Q: The target is a DUF7344 domain-containing protein from Haladaptatus: MDHGLPLSRSFDVLSHYRRRLVLYHLLETFDGAVHHDALAEIIVNETDGMEVTAETHDRAMTSLRHVHFPKLADAGLIESGREENTVRLRTLPTMVERLLDLSSDYEMGTPSRR

The starting binder is a nanobody: QLQLVESGGGLVQPGGSLRLSCEASGFSIRINAMAWYRQAPGKQRELVAFIVGGGKTAYADSVKGRFTISRDNAKNTVYLQMNSLRPEDTAIYYCAKLDLSGGIPEADYWGKGTPVTVSS

Folding the sequences together gives this model.
Amino acid sequence: MDHGLPLSRSFDVLSHYRRRLVLYHLLETFDGAVHHDALAEIIVNETDGMEVTAETHDRAMTSLRHVHFPKLADAGLIESGREENTVRLRTLPTMVERLLDLSSDYEMGTPSRR
Amino acid sequence: QLQLVESGGGLVQPGGSLRLSCEASGFSIRINAMAWYRQAPGKQRELVAFIVGGGKTAYADSVKGRFTISRDNAKNTVYLQMNSLRPEDTAIYYCAKLDLSGGIPEADYWGKGTPVTVSS
């Protein structure tokens, strides 16, 4: 069972904002699943000053497939590959859940000065 | 220790309103999917409404337009505002924490429930 992820592993897997974005958007679904292309578009849209083009989408997809999905899957936070081009959320260890709660409050709830 | 405590149930006339509260402890509702279910006598427990991380909501057809799920992250509390109540809304209402990892939302922890009676 996913009893816990060591603290250093939790910090490492959550150290990159793109991996946090993947997890936030999985948590925002009704079934815990998101298509790879949708995640690539989300990352492009969340990057300041970046336009959605075939080139920027392909770069985001490449980084997801080769860097971020493997790190998330190795930490046991997602599952990919059973259904083509879909990432699925796994039950998050308590430490990861608490860190995501804190980080999302800071970076997704940051007020625009109101 | 995870805990869900429902309150706000009671007796109300048809057409009336109630607001149910569910205070969570031991985990944060901000990033967790939370739901209200209800169970009328002799019937299976049914999903009424749920809210996911980020605040998107979904409702059973029978309550759409009359019930609103919401939350207050600072109080770690989920609400169900029930308007235009009908006798068929009579049930015990349960708050639940959902697990999405199985591809179908499943409650993995339940409150004890709060009874709602809409008098005919």
């Amino acid at each position: 069972m996913d009893h816990g992820l060591p603290l250093s592993r939790s910090f490492d897997v959550l150290s990159h904002y793109r991996r946090r974005l993947v997890l936030y958007h999985l948590l925002e679904t009704f079934d815990g699943a998101v298509h790879h292309d949708a995640l690539a578009e989300i990352i492009v849209n969340e990057t300041d000053g970046m336009e959605v083009t075939a080139e920027t989408h392909d770069r985001a997809m490449t980084s997801l497939r080769h860097v971020h999905f493997p790190k998330l899957a190795d930490a046991g936070l997602i599952e990919s590959g059973r259904e083509e081009n879909t990432v699925r959320l796994r039950t998050l260890p308590t430490m990861v859940e608490r860190l995501l709660d804190l980080s999302s409050d800071y970076e997704m709830g940051t007020p625009s000065r109101r | 220790q995870l805990q869900l405590v429902e309150s706000g149930g009671g007796l109300v006339q048809p057409g009336g309103s109630l607001r149910l509260s569910c205070e969570a402890s031991g985990f944060s509702i901000r990033i967790n999917a939370m739901a209200w279910y209800r169970q009328a006598p002799g019937k299976q427990r049914e999903l009424v409404a749920f809210i996911v991380g980020g605040g998107k909501t979904a409702y059973a057809d029978s309550v759409k337009g009359r019930f609103t799920i919401s939350r207050d992250n600072a109080k770690n509390t989920v609400y169900l505002q029930m308007n235009s109540l009908r006798p068929e809304d009579t049930a015990i209402y349960y708050c639940a924490k959902l697990d999405l990892s199985g591809g179908i939302p499943e409650a993995d922890y339940w409150g004890k429930g709060t009874p709602v009676t809409v008098s005919s």

How does it sit?

A: With each chain numbered sequentially, CDR1 residues S28, R30 and I31 lie against the target helix around D101. In CDR2, F50, V52, K56 and A58 gather around the target's loop residue F30, while D99 and S101 of CDR3 hydrogen-bond to target T91. All structures and binding changes here are computed, not measured.

Q: Binder I29 has no stable contact with the target. What happens to affinity with I29F?

A: Predicted affinity falls sharply, and no reliable pose emerges. Contacts don't explain this, though the larger ring may distort CDR1.

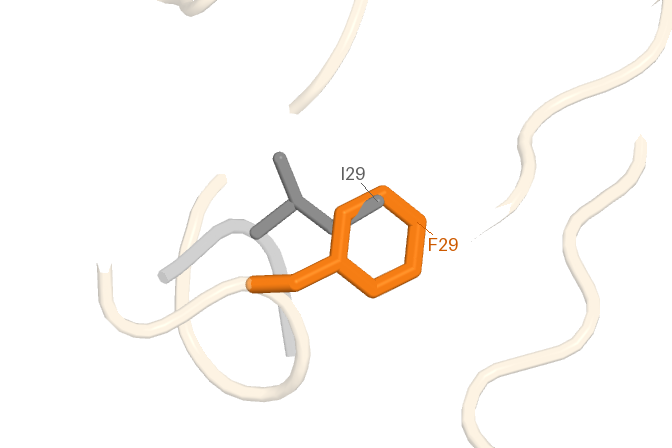
I29F, with the old side chain gray and the new one orange; target residues, blue elsewhere, are too distant to appear. Throughout, dashed lines are the polar contacts of just the one model drawn; some don't hold up in repeat predictions, and the text doesn't count them.

Q: Binder K56 rests against target F30. What does K56W do to binding?

A: It greatly weakens predicted binding and leaves the pose uncertain. A rigid indole may not fit where the flexible lysine lies.

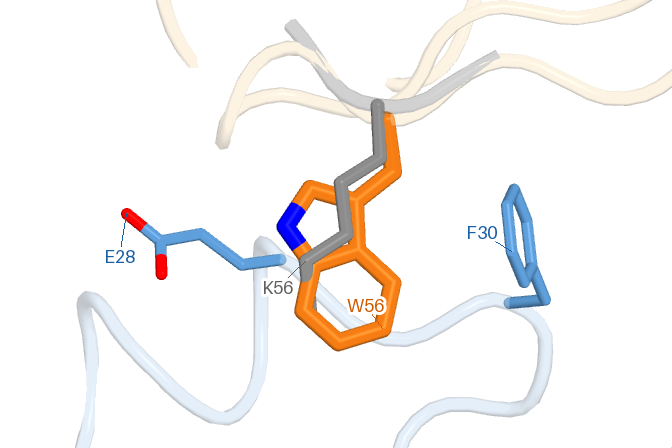
K56W overlaid on the baseline pose, near target E28 and F30.

Q: Binder N32 grazes target E97. Is the N32K mutant a worse binder than the baseline?

A: Yes, it is predicted to bind far worse. It finds no convincing placement, so the nearby opposite charge apparently isn't enough to make lysine suitable.

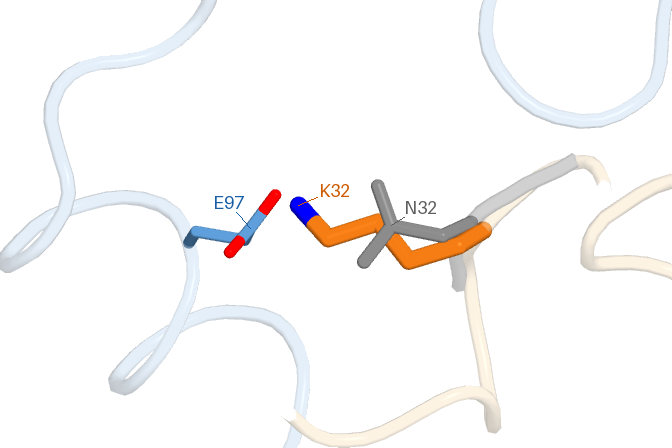
N32K overlaid on the baseline pose, near target E97.

Q: Binder I31 nestles against target E97, L100 and D101. Does I31P raise binding?

A: It doesn't; modelled binding drops steeply, with no settled pose. Proline probably sacrifices hydrophobic packing on the helix and constrains the loop's backbone.

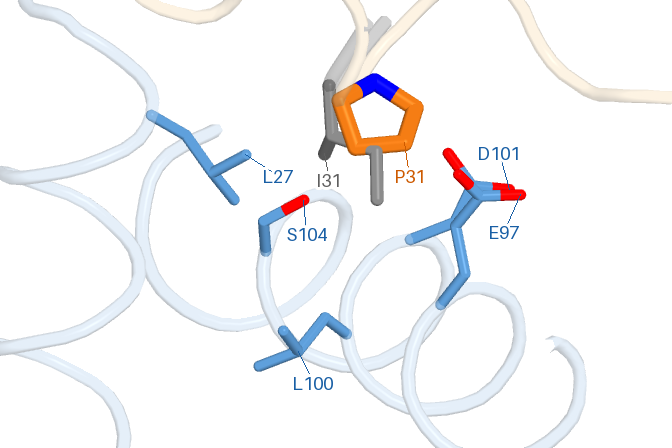
I31P overlaid on the baseline pose, among target L27, E97, L100, D101 and S104.

Q: Back at binder K56, beside target F30, would K56S disrupt binding?

A: Yes, predicted binding is badly disrupted, and the pose is unresolved. Since serine and tryptophan both fare poorly, lysine's long, flexible chain or its charge may matter.

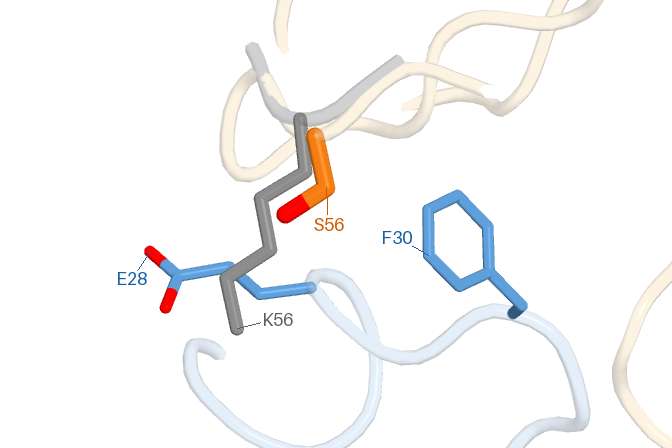
K56S overlaid on the baseline pose, near target E28 and F30.

Q: Binder A58 also touches target F30. Would A58N be preferred over the baseline?

A: No, the baseline is expected to bind better. The mutant has no dependable pose, leaving the cause unclear.

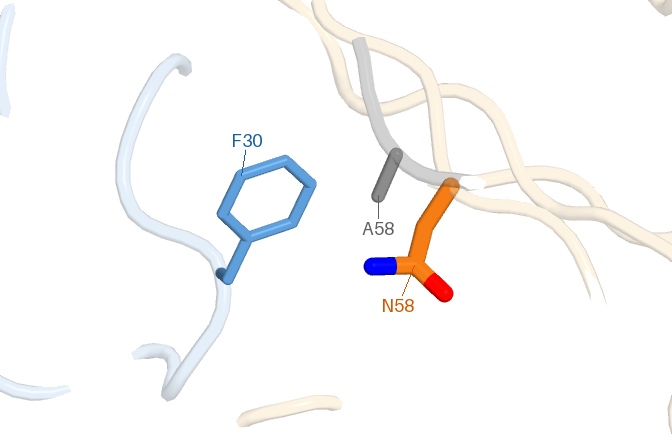
A58N beside target F30.

Q: Binder R30 forms salt bridges with target D101 and D105. What happens to affinity with R30H?

A: Computed affinity plunges, and no clear pose remains. Histidine, shorter and mostly neutral, probably cannot bridge those acids.

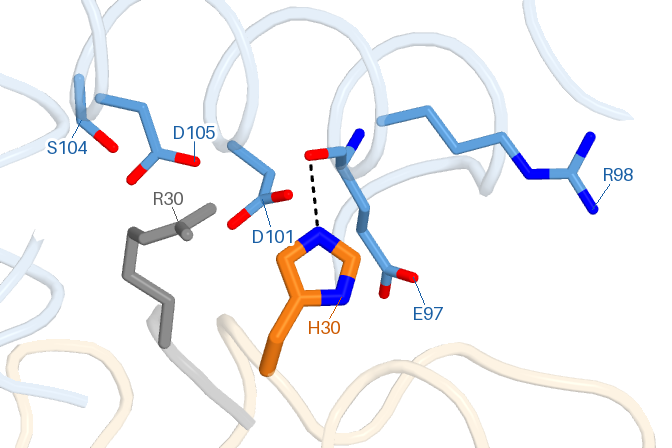
R30H with target E97, R98, D101, S104 and D105.

Q: Binder F50 leans on target F30. What does F50M do to binding?

A: It greatly strengthens predicted binding and becomes the baseline. Methionine keeps the contact, and its flexible chain may fit the target's ring better than another ring does.

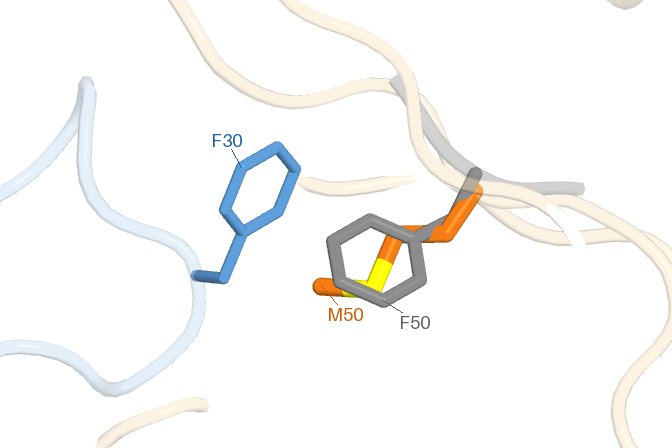
F50M beside target F30.

Q: Binder S28 hydrogen-bonds to target D101, and binder G103 brushes target D31. Is binding worse with S28T and G103S together?

A: Yes, the prediction is worse. T28 still touches D101 but loses the hydrogen bond, and S103 makes no lasting contact. The lost bond is a plausible cause, though this mutant alone can't separate the two.

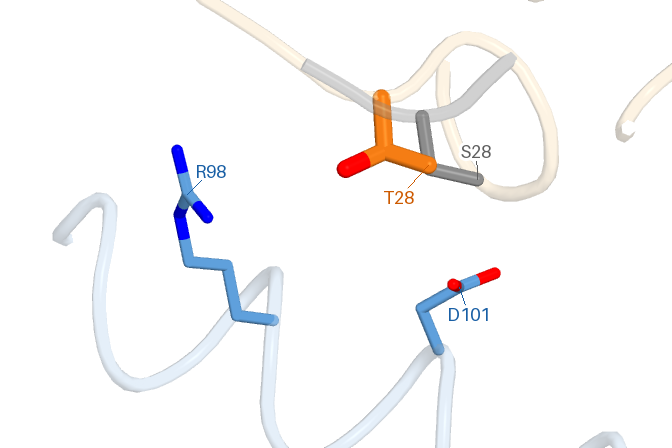
S28T near target R98 and D101.

Q: Binder A58 still sits against target F30. Does A58K raise binding?

A: It does in the prediction, and joins F50M in the baseline. Lysine also contacts F30, perhaps offering the ring more surface than alanine can.

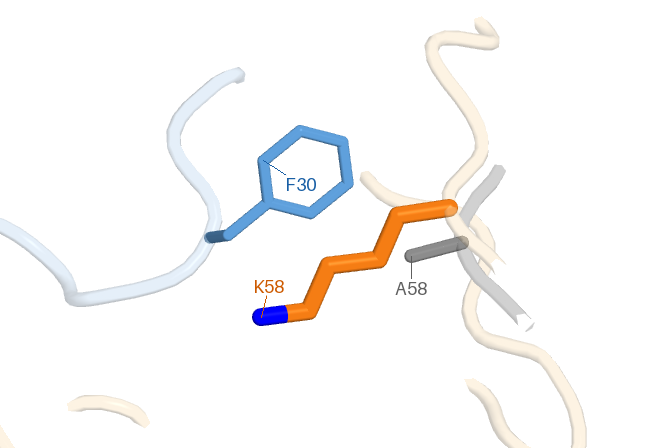
A58K beside target F30.

Q: Binder I104 has no consistent target contact. Would I104S disrupt binding?

A: No, modelled binding looks undisturbed, and the baseline stays. Serine doesn't engage the target either, which probably explains the indifference.

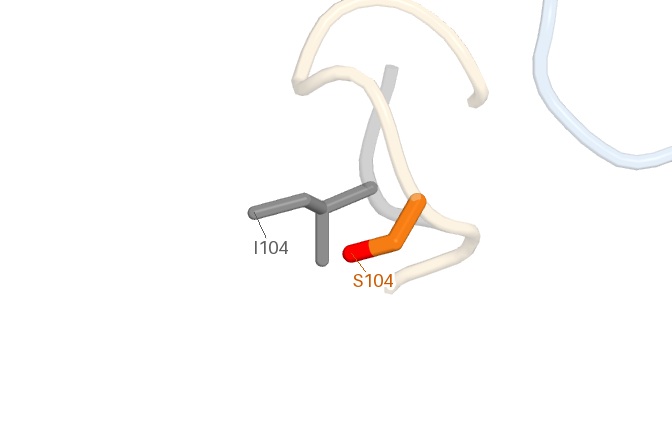
I104S, with no target residue near enough to show.

Q: With binder K58 on target F30 and binder I104 out of contact, would K58N plus I104R be preferred?

A: No; neither design is predicted to bind better, so the baseline stands. N58 lies against F30, and R104 skims target D31. Asparagine's earlier penalty doesn't recur, perhaps because M50 changes its surroundings or R104 compensates.

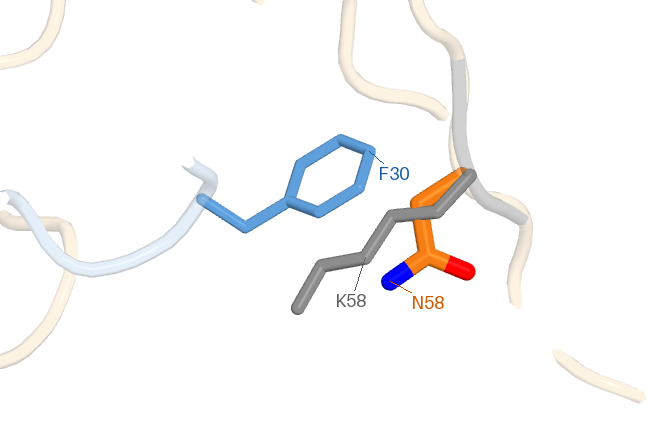
K58N beside target F30.

Q: Binder D99 hydrogen-bonds to target T91. What happens to affinity with D99F?

A: Predicted affinity falls. The ring rests on T91, but the hydrogen bond goes, as does the one from binder S101. Packing seems a poor substitute for these polar links.

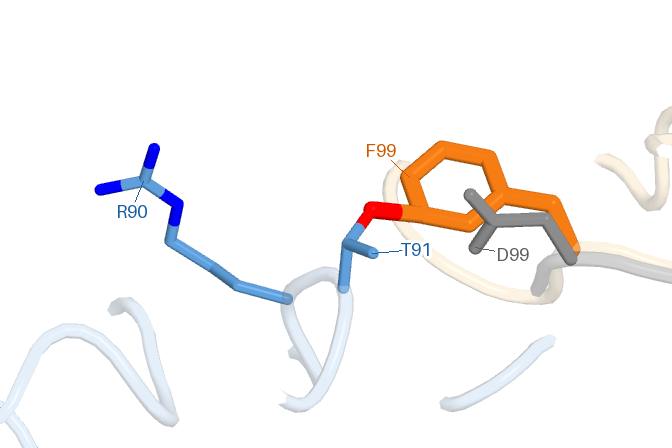
D99F near target R90 and T91.

Q: Binder G103 only just reaches target D31. What does G103R do to binding?

A: Nothing notable; computed binding holds steady, and glycine stays. The arginine comes near the like charge of target R88, apparently at little net cost on this edge of the interface.

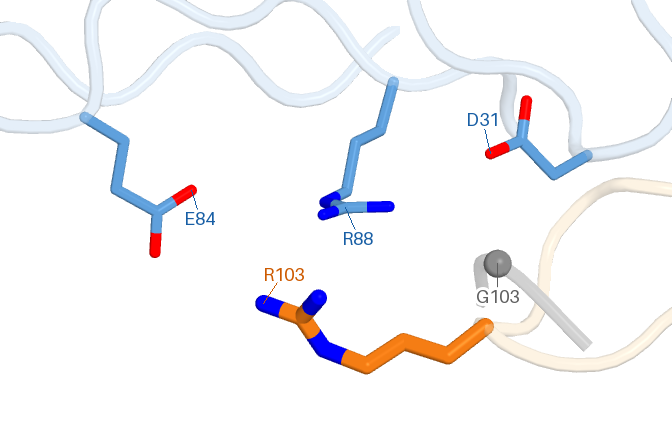
G103R with target D31, E84 and R88.

Q: At that same glycine by target D31, does G103S alone make a worse binder?

A: No, it is expected to bind about the same, and isn't kept. Serine merely grazes target R88. This points to S28T as the likelier cause of the earlier pair's loss, although the baseline has since gained K58.

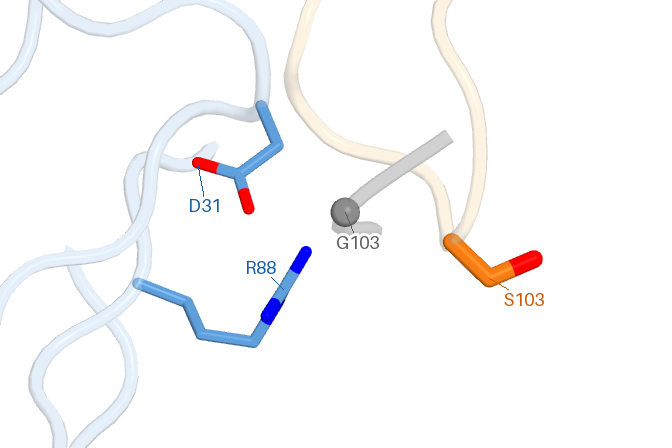
G103S near target D31 and R88.

Q: Binder N32 lightly touches target E97, and binder G53 shares a backbone hydrogen bond with target L27. Do N32I and G53F together raise binding?

A: They do in the prediction, and both enter the baseline. I32 still only brushes E97, whereas F53 trades the hydrogen bond for packing against target Y24, L27, E28 and S104. Covering that helical surface with a ring plausibly helps, but neither mutation appears alone, so the credit belongs to the pair.

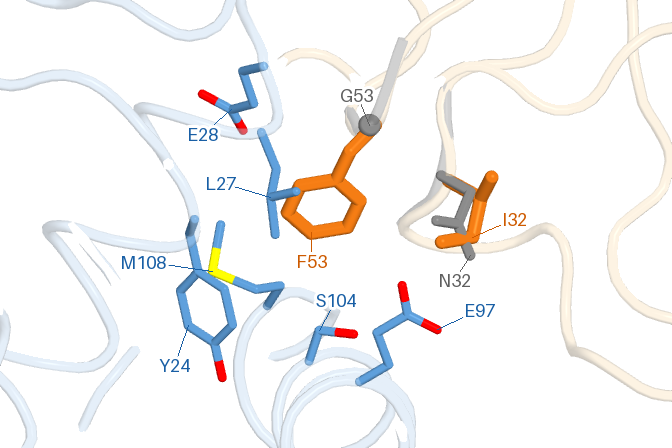
G53F and N32I with target Y24, L27, E28, E97, S104 and M108.

Q: Binder V52 fits against target E28, T29 and F30, while binder K97 has marginal contact with target E97. Would V52I with K97G disrupt binding?

A: Yes, predicted binding is severely disrupted, with no trustworthy pose. Isoleucine may crowd a snug site, or glycine may loosen CDR3; the effects can't be separated.

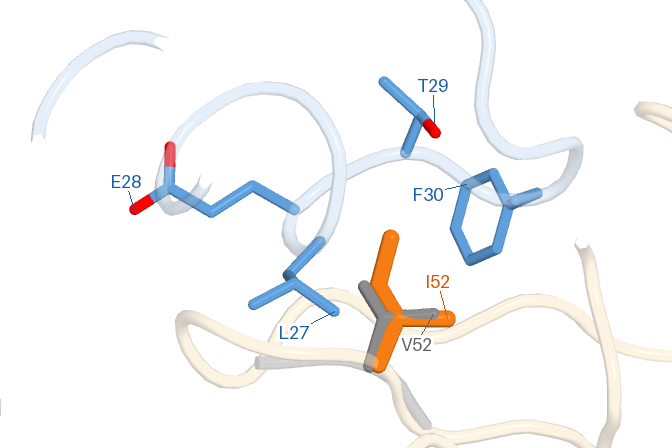
V52I overlaid on the baseline pose, near target L27, E28, T29 and F30.

Q: Which design comes out best overall?

A: The one carrying N32I, F50M, G53F and A58K. It is predicted to bind far better than the start, with a confidently modelled interface: QLQLVESGGGLVQPGGSLRLSCEASGFSIRIIAMAWYRQAPGKQRELVAMIVFGGKTKYADSVKGRFTISRDNAKNTVYLQMNSLRPEDTAIYYCAKLDLSGGIPEADYWGKGTPVTVSS

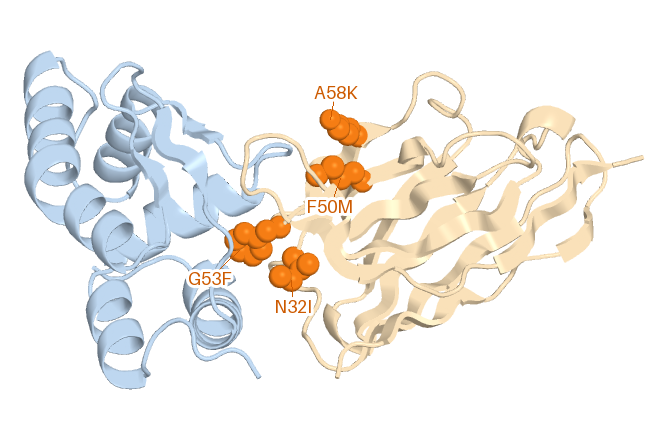
The final complex, with the target pale blue, the binder pale orange and the changed side chains as orange spheres.

Q: What does this target want from a binder?

A: The predictions favor surrounding target F30 with aliphatic chains: the binder's flexible M50, compact V52, and lysines at 56 and 58, though the preference at 58 seems to depend on context. They also favor an aromatic ring at binder 53, against target Y24 and L27, in company with I32.

Along the target's acidic helix, they favor binder S28 for its hydrogen bond to D101, R30 for salt bridges to D101 and D105, and I31 for hydrophobic packing. Target T91 appears best served by polar partners, the binder's D99 and S101.

Binder positions 103 and 104 look tolerant but offer no predicted gain. The changes to avoid in the binder are phenylalanine at 29 or 99, histidine at 30, proline at 31, lysine at 32, serine or tryptophan at 56, V52I combined with K97G, and probably threonine at 28.